Shaping a minibinder against an ester cyclase

An arginine juts from a helix on our target, a positive charge beside a stretch of leucine, alanine and methionine. The target is an ester cyclase from the Bacteroidota/Chlorobiota group, and the site runs from this helix across neighboring strands and loops.

Target sequence: MMSSLSPSHTVHALFEALNAHDADRAARHVDPSYRGVDATRSALTVGRDAARDDIRAGLTAFPDAVFTVEQCVADPPYASVYWTMEATHETSFLSLPTTHRPVSVSGTGFFTVEADQIVHAVHLWNLAGLMRSAELLPGALGGGPPDE

The 93-residue minibinder meets the site with two helices and the loop between them.

Starting sequence: MSEELLKIIEELFELADEAFEAFAERVLSKPPKSTKDFMRLFQEFREFHEAVREASDVYLKFLDGKLDDDEITEKEERLKKRLQKLKAKFSSS

A model of the two together, with the target as the first chain:
Amino acid sequence: MMSSLSPSHTVHALFEALNAHDADRAARHVDPSYRGVDATRSALTVGRDAARDDIRAGLTAFPDAVFTVEQCVADPPYASVYWTMEATHETSFLSLPTTHRPVSVSGTGFFTVEADQIVHAVHLWNLAGLMRSAELLPGALGGGPPDE
Amino acid sequence: MSEELLKIIEELFELADEAFEAFAERVLSKPPKSTKDFMRLFQEFREFHEAVREASDVYLKFLDGKLDDDEITEKEERLKKRLQKLKAKFSSS
Repeated sequence: MMSSLSPSHTVHALFEALNAHDADRAARHVDPSYRGVDATRSALTVGRDAARDDIRAGLTAFPDAVFTVEQCVADPPYASVYWTMEATHETSFLSLPTTHRPVSVSGTGFFTVEADQIVHAVHLWNLAGLMRSAELLPGALGGGPPDE
Repeated sequence: MSEELLKIIEELFELADEAFEAFAERVLSKPPKSTKDFMRLFQEFREFHEAVREASDVYLKFLDGKLDDDEITEKEERLKKRLQKLKAKFSSS
């Protein structure tokens, strides 16, 4: 059995892989039994392959995304993160028209790590902030979707 | 008409964005010292996060053309109750 590292080490390695835009590398930090909840979107992801696909989809949607871990608190087996992301809205995302505007998103992650792999996560990120920075809120659209 | 639904959604997003900024300020200025403290802070904002989730889902379905009139009415009533509850909670904090 290899020695266990702090859960924060696994979480930071995940974010380094995200910043390398390498979904396969990121997925190596995810346990095959993984269960992840994106509370912002009410989405459940089960298993490493599904996690890889979700990561790949996100990185494809924001190909210039840069994540910053602003705060990480570890209390084994748990780690909690406050992160920010800077990106450009270059592709259609969540049925939203592409705006080509810079966006800034913040979020949190609550991770459970066993044997240096993420077995469970709950993610919450600021969709309202994304919509505002991209000028996609109803008030900004005049009550309808923007043209592309 | 869906104008009232969209107005409620916009108000929920604005309130949720303000609540998220307050949460972020607390995390950065007084970093939680343990996972237990982080979970407690997260729970304090749970209702705001749940409202964002519901409003986001409704808004995305609206943009995709997937809400019928009965669904619009139901979601409008539900989101209005959430908005009223959260406004009261945010004002008292």

All structures and binding effects described here are computed, not measured. Each trial mutates the best design so far, called the template.

Trial 1. The mutations are T35→V and L63→M in binder helix 2, where T35 rests on target Y78 and L63 grazes target L96. With the template as the baseline, the pair leaves predicted affinity about level. V35 reaches more of the target strands, including V73, D75 and S80, while M63 finds no lasting partner and binder E10 loses its hold on target P138 and G139. Gains and losses may cancel, and the template stays.

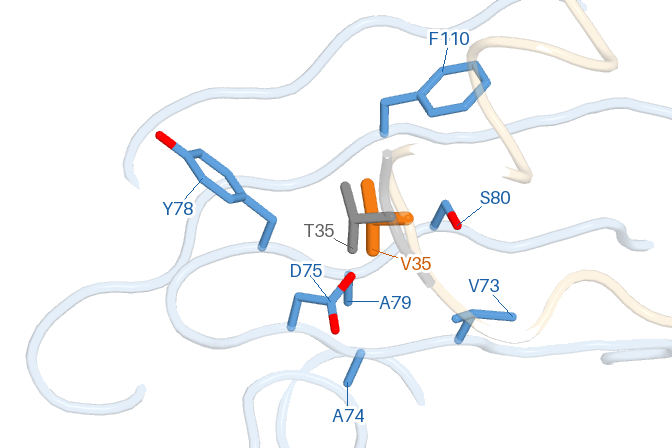
T35→V near target V73, D75, Y78 and S80, with the old side chain gray, the new one orange and target residues blue. Each close-up shows one of several predicted models, with close polar atoms joined by dashes; the text follows the consensus of the predictions, so the two can differ.

Trial 2. F20→V changes a helix 1 ring lying on target S106, G107 and N126, and F38→L changes a helix 2 ring on target S80, V81 and T108. Upon these mutations, the complex is predicted to form far less readily. No reliable bound arrangement emerges. Lost aromatic surface is a plausible cause, though the two effects cannot be separated.

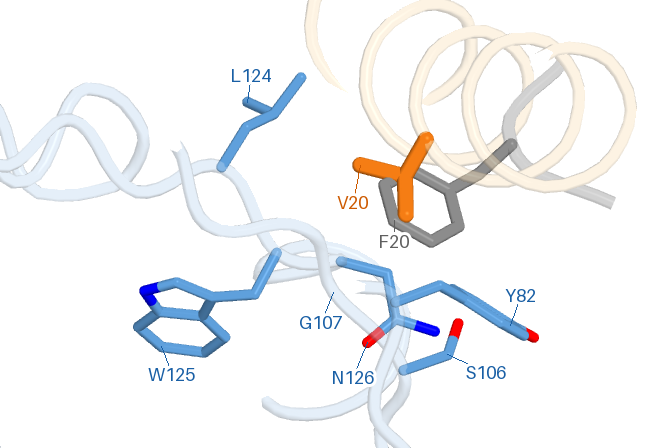
F20→V with target Y82, S106, G107 and N126.

Trial 3. D17→K and F23→E both fall in helix 1. D17 forms a salt bridge with the target's helical arginine, R132, and a hydrogen bond with N126, while F23 touches target T108. This variant is expected to be a much weaker binder, and its placement is uncertain. Lysine may repel R132, and glutamate may be costly to bury.

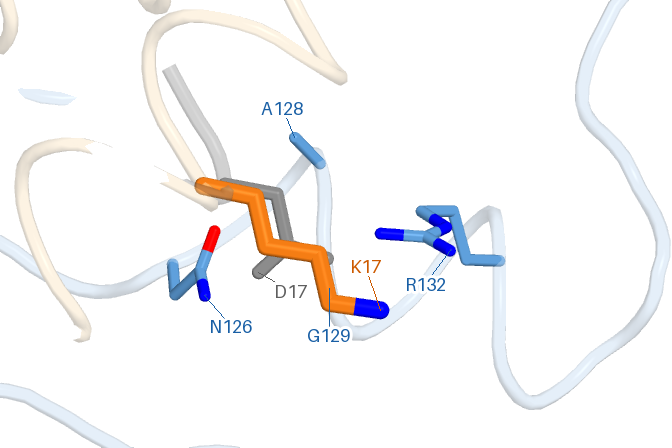
D17→K laid onto the earlier design's pose, near target N126 and R132.

Trial 4. R53→F replaces a helix 2 arginine that lies against target T40 and hydrogen-bonds to S42. The predicted outcome for engagement of the target is an improvement, making this the new template. F53 only brushes T40, but binder E21 gains hydrogen bonds to target Y82 and S106, while binder E10 and H49 lose contacts. The benefit may come from a resettling of the whole binder.

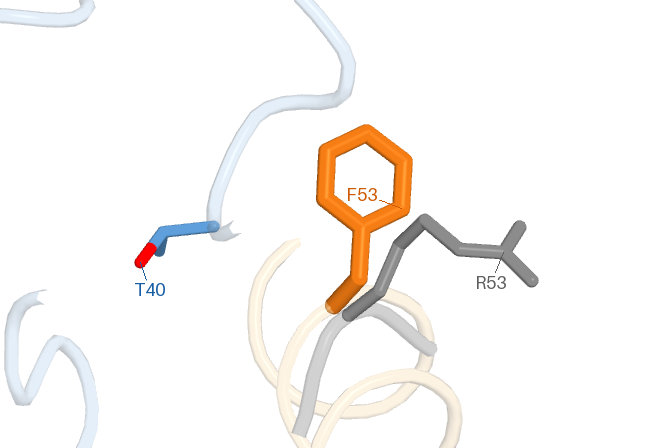
R53→F beside target T40, with the old binder laid onto the new pose.

Trial 5. E10→D shortens a helix 1 side chain that skims target P138 to A140, and F38→Q replaces a ring now resting on target F110 and V122. Together they stabilize the modelled complex, and both are carried forward. D10 remains peripheral. Q38 keeps F110 and hydrogen-bonds to target T112, H120 and the F111 backbone, suggesting that an amide suits this partly polar spot, although its effect is not isolated.

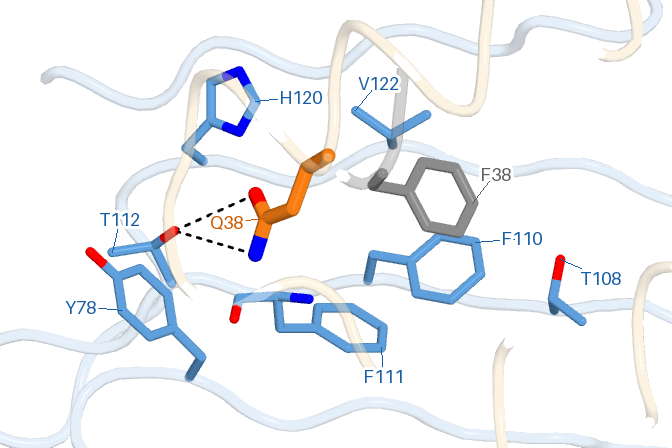
F38→Q among target F110, F111, T112, H120 and V122.

Trial 6. D10→E restores glutamate at the fringe near target P138, and Q38→L replaces the amide bonded to target F111, T112 and H120. Were the binder to take on both, the expected result would be a large loss of binding. L38 touches target F110 and V122, but its side chain cannot hydrogen-bond. That seems the likelier cause, as position 10 hardly engages either way.

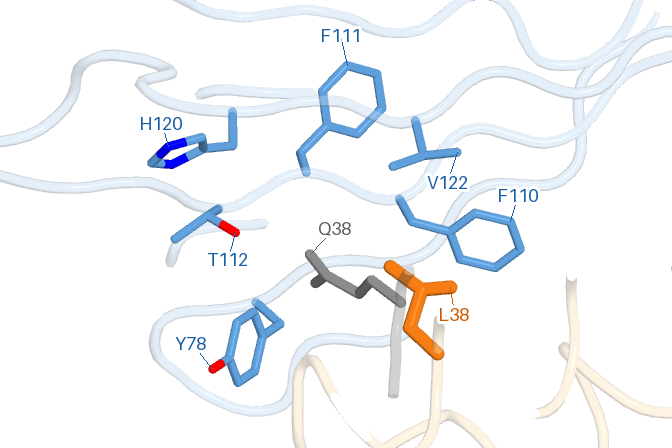
Q38→L among target F110, T112, H120 and V122.

Trial 7. F20→W and E21→V alter neighbors in helix 1. F20 covers target S106, G107 and L124 to N126, and E21 hydrogen-bonds to target Y82, S106 and N126. Relative to the template, the pair sharply lowers predicted affinity. W20 keeps the same partners and adds a hydrogen bond to S106, but V21 makes no lasting contact. The lost glutamate network, the bulkier ring or both could be responsible.

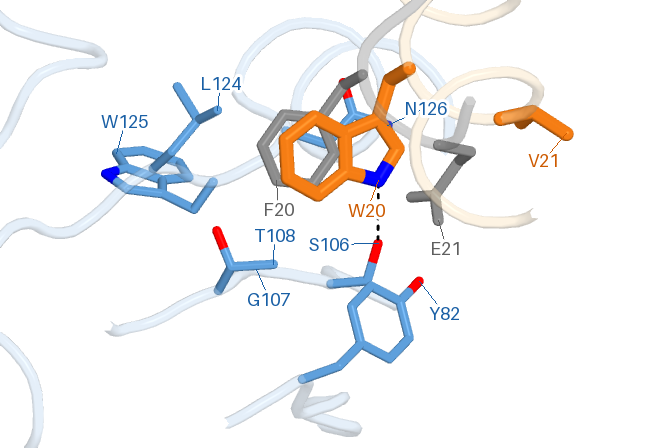
F20→W and E21→V facing target Y82, S106, L124 and N126.

Trial 8. F42→I and F45→H replace two rings in helix 2. F42 sits on target V37 and A39, and F45 just reaches target L124. With these mutations, the complex is predicted to form more readily, and both join the template. I42 contacts target A39, F110, V122 and L124, and H45 settles against L124. A closer fit on this hydrophobic patch may outweigh the loss of binder Q38's hydrogen bonds to target T112 and H120.

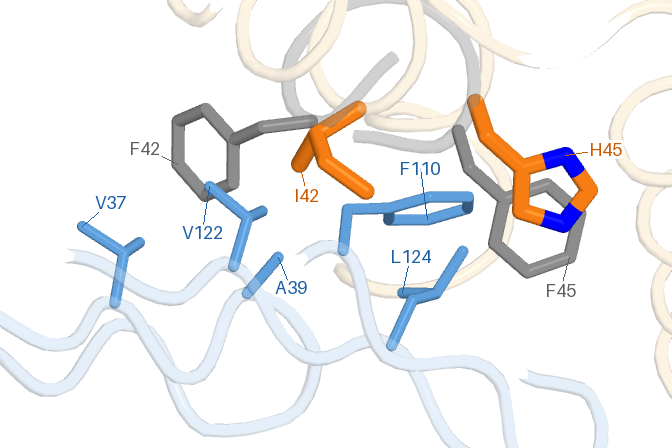
F42→I and F45→H over target V37, A39, F110, V122 and L124.

Trial 9. In helix 1, E14→D shortens a residue leaning on target R132, and L28→M changes one lying across target Q71 and S80 to Y82. The variant is modelled as a roughly equally effective binder, so the template stays. M28 keeps the same partners. D14 gains a salt bridge with R132, but binder F13 loses touch with that arginine, perhaps offsetting it.

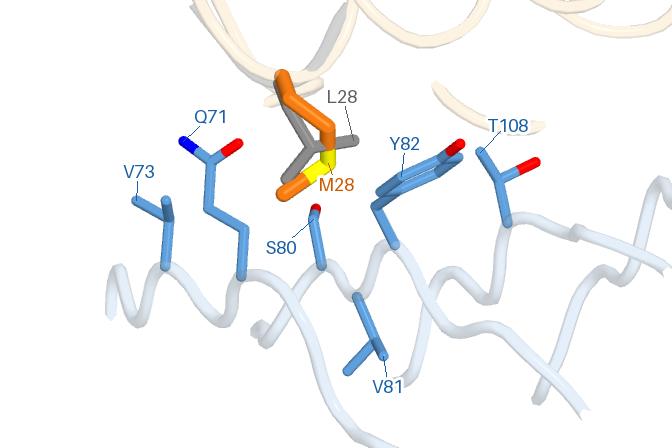
L28→M against target Q71, S80, V81 and Y82.

Trial 10. S34→E changes a loop residue that grazes target Y78, and L60→I a helix 2 residue on target S95 and L96. The computed outcome for engagement is essentially no change, and neither is kept. E34 stays marginal, and I60 retains L96, which suggests that either hydrophobic side chain can serve there.

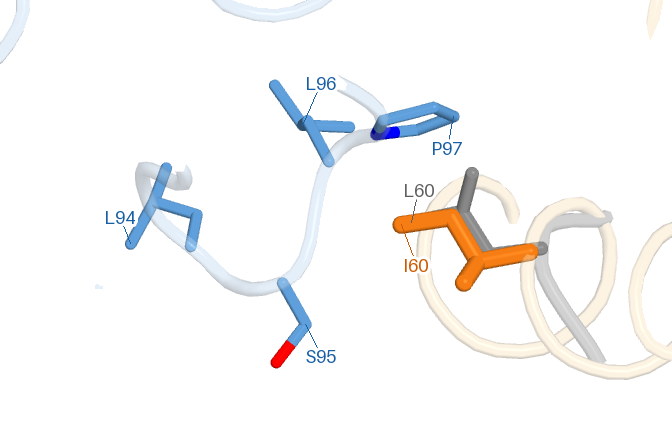
L60→I beside target L94, S95, L96 and P97.

Trial 11. F48→Y adds a hydroxyl to a helix 2 ring with no regular target contact. The mutation leaves the predicted complex about as stable as before and is not adopted. Y48 does not engage the target either, which probably explains the indifference.

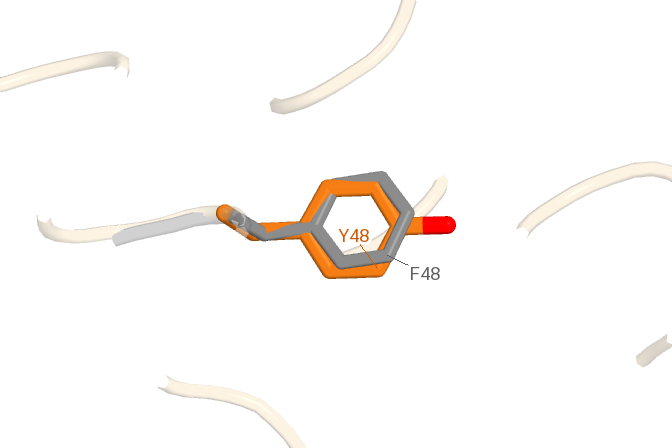
F48→Y, with no target residue near enough to draw.

Trial 12. F20→P replaces the ring spanning target S106, G107 and L124 to N126, while L63→Q changes a helix 2 residue now clear of the target. If the binder took on both, the predicted result would be a severe loss of binding. P20 touches only N126, Q63 stays unengaged, and binder D17 loses its hydrogen bond to N126. Proline probably both uncovers the patch and distorts helix 1.

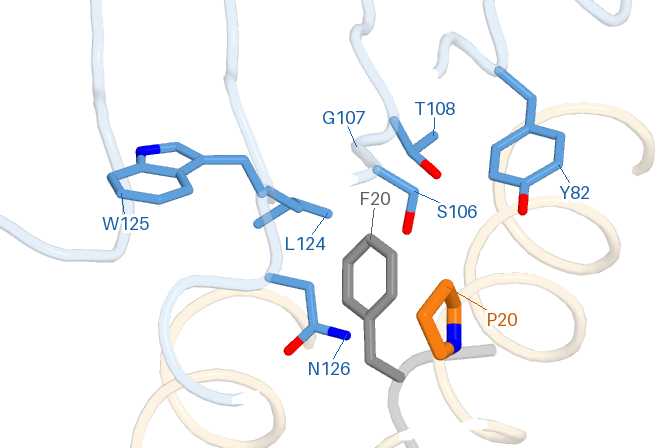
F20→P near target S106, G107, L124 and N126.

Trial 13. F13→Q swaps out a helix 1 ring nestled among target A128, M131, R132 and L137. With the template as the baseline, it lowers predicted affinity. Of those partners, Q13 keeps only L137. This single mutation ties the loss to position 13, where a flexible amide seems a poor substitute for a broad nonpolar ring.

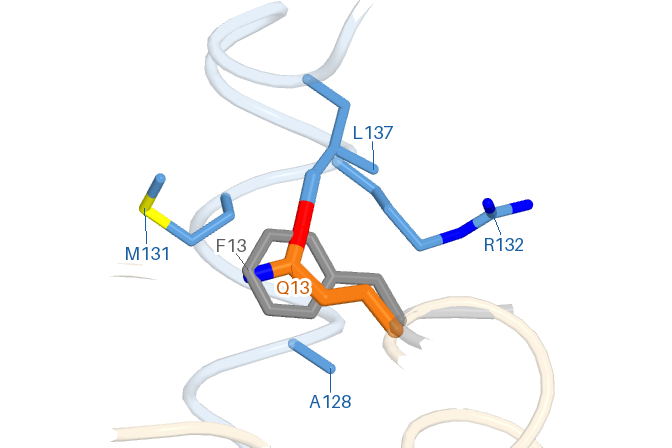
F13→Q among target A128, M131, R132 and L137.

Trial 14. H49→V replaces a helix 2 histidine that contacts target A39, T40 and L124 and hydrogen-bonds to the A39 backbone. Upon this mutation, the complex is expected to form about as readily, and the template stands. V49 keeps only T40, but binder F53 gains contact with target T40 and L127, which may compensate.

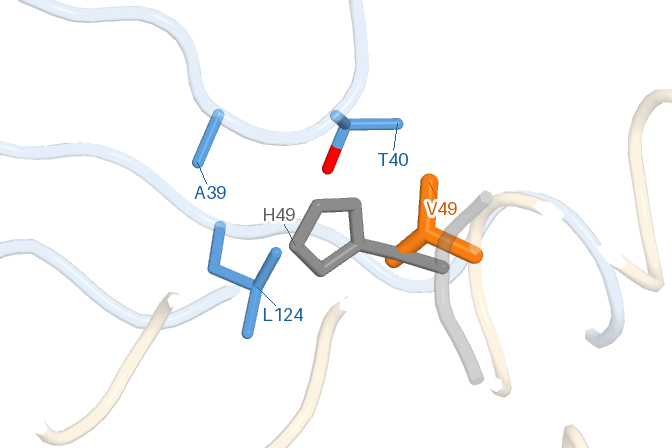
H49→V beside target A39, T40 and L124.

Trial 15. F20→I and E21→D shrink both the ring over target G107 and its neighbors and the acid bonded to target Y82, S106 and N126. As a variant of the template, this is predicted to be a far weaker binder. It has no dependable placement, so contacts cannot explain the result. Isoleucine may cover too little, and aspartate may fall short of its partners.

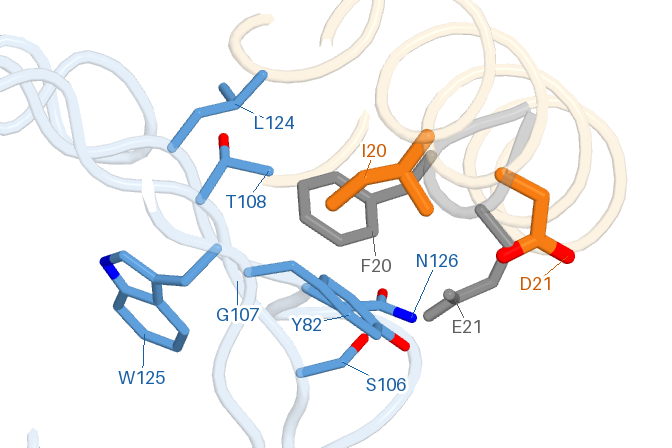
F20→I and E21→D with target Y82, S106, G107 and N126.

Trial 16. K33→L and S34→T sit in the binder's loop, where K33 forms a salt bridge with target D75 and S34 lightly meets target Y78. The predicted outcome for engagement is a large loss. Neither new residue holds a target contact, and binder E21 loses its bonds to target Y82 and S106. Since position 34 tolerated glutamate earlier, the missing salt bridge is the stronger suspect.

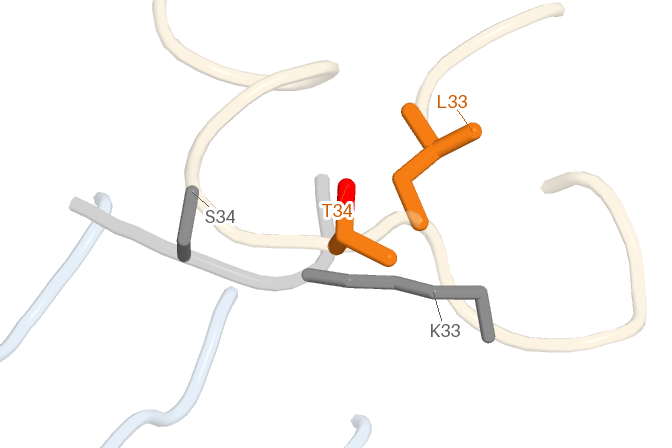
K33→L and S34→T, with the old binder laid onto the new pose and no target residue near enough to draw.

Trial 17. F23→T replaces a helix 1 ring that now lies on target F110 and L124. The mutation strongly destabilizes the modelled complex. T23 scarcely reaches L124, and binder F13, E14 and D17 all lose packing against target R132. The ring probably both covers the hydrophobic strands and helps seat the helix.

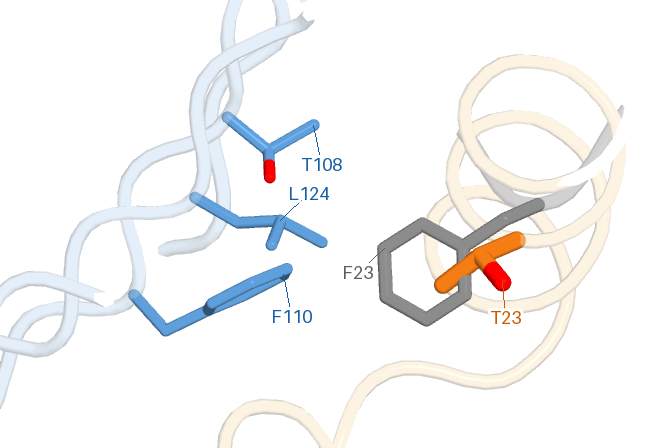
F23→T near target T108, F110 and L124.

The best design overall is the template from trial 8, carrying E10→D, F38→Q, F42→I, F45→H and R53→F. It is predicted to bind far better than the starting design, and its interface is modelled with confidence.

Final sequence: MSEELLKIIDELFELADEAFEAFAERVLSKPPKSTKDQMRLIQEHREFHEAVFEASDVYLKFLDGKLDDDEITEKEERLKKRLQKLKAKFSSS

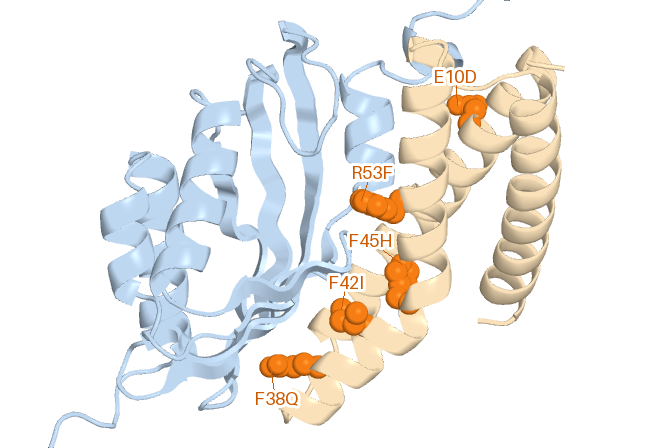
The final complex, with the target pale blue, the binder pale orange and side chains that differ from the start as orange spheres.

Along helix 1, the predictions favor three phenylalanines: F13 against target M131 and L137, F20 over S106 and G107, and F23 on F110 and L124. Single mutations support F13 and F23, whereas F20 only ever changes alongside another residue. The favored design also has charged side chains with specific partners: binder D17 with target R132 and N126, binder E21 with target Y82, S106 and N126, and binder K33 with target D75.

On helix 2, the predictions favor glutamine at 38 (introduced with D10), the pairing of I42 and H45 near target L124, and phenylalanine over arginine at 53. Binder positions 14, 28, 48, 49 and 60 appear tolerant of the substitutions tried. The changes to avoid, by these predictions, are smaller or polar replacements for those three helix 1 rings, proline at 20, leucine at 38, and mutations that shorten, remove or reverse the charged side chains at 17, 21 and 33.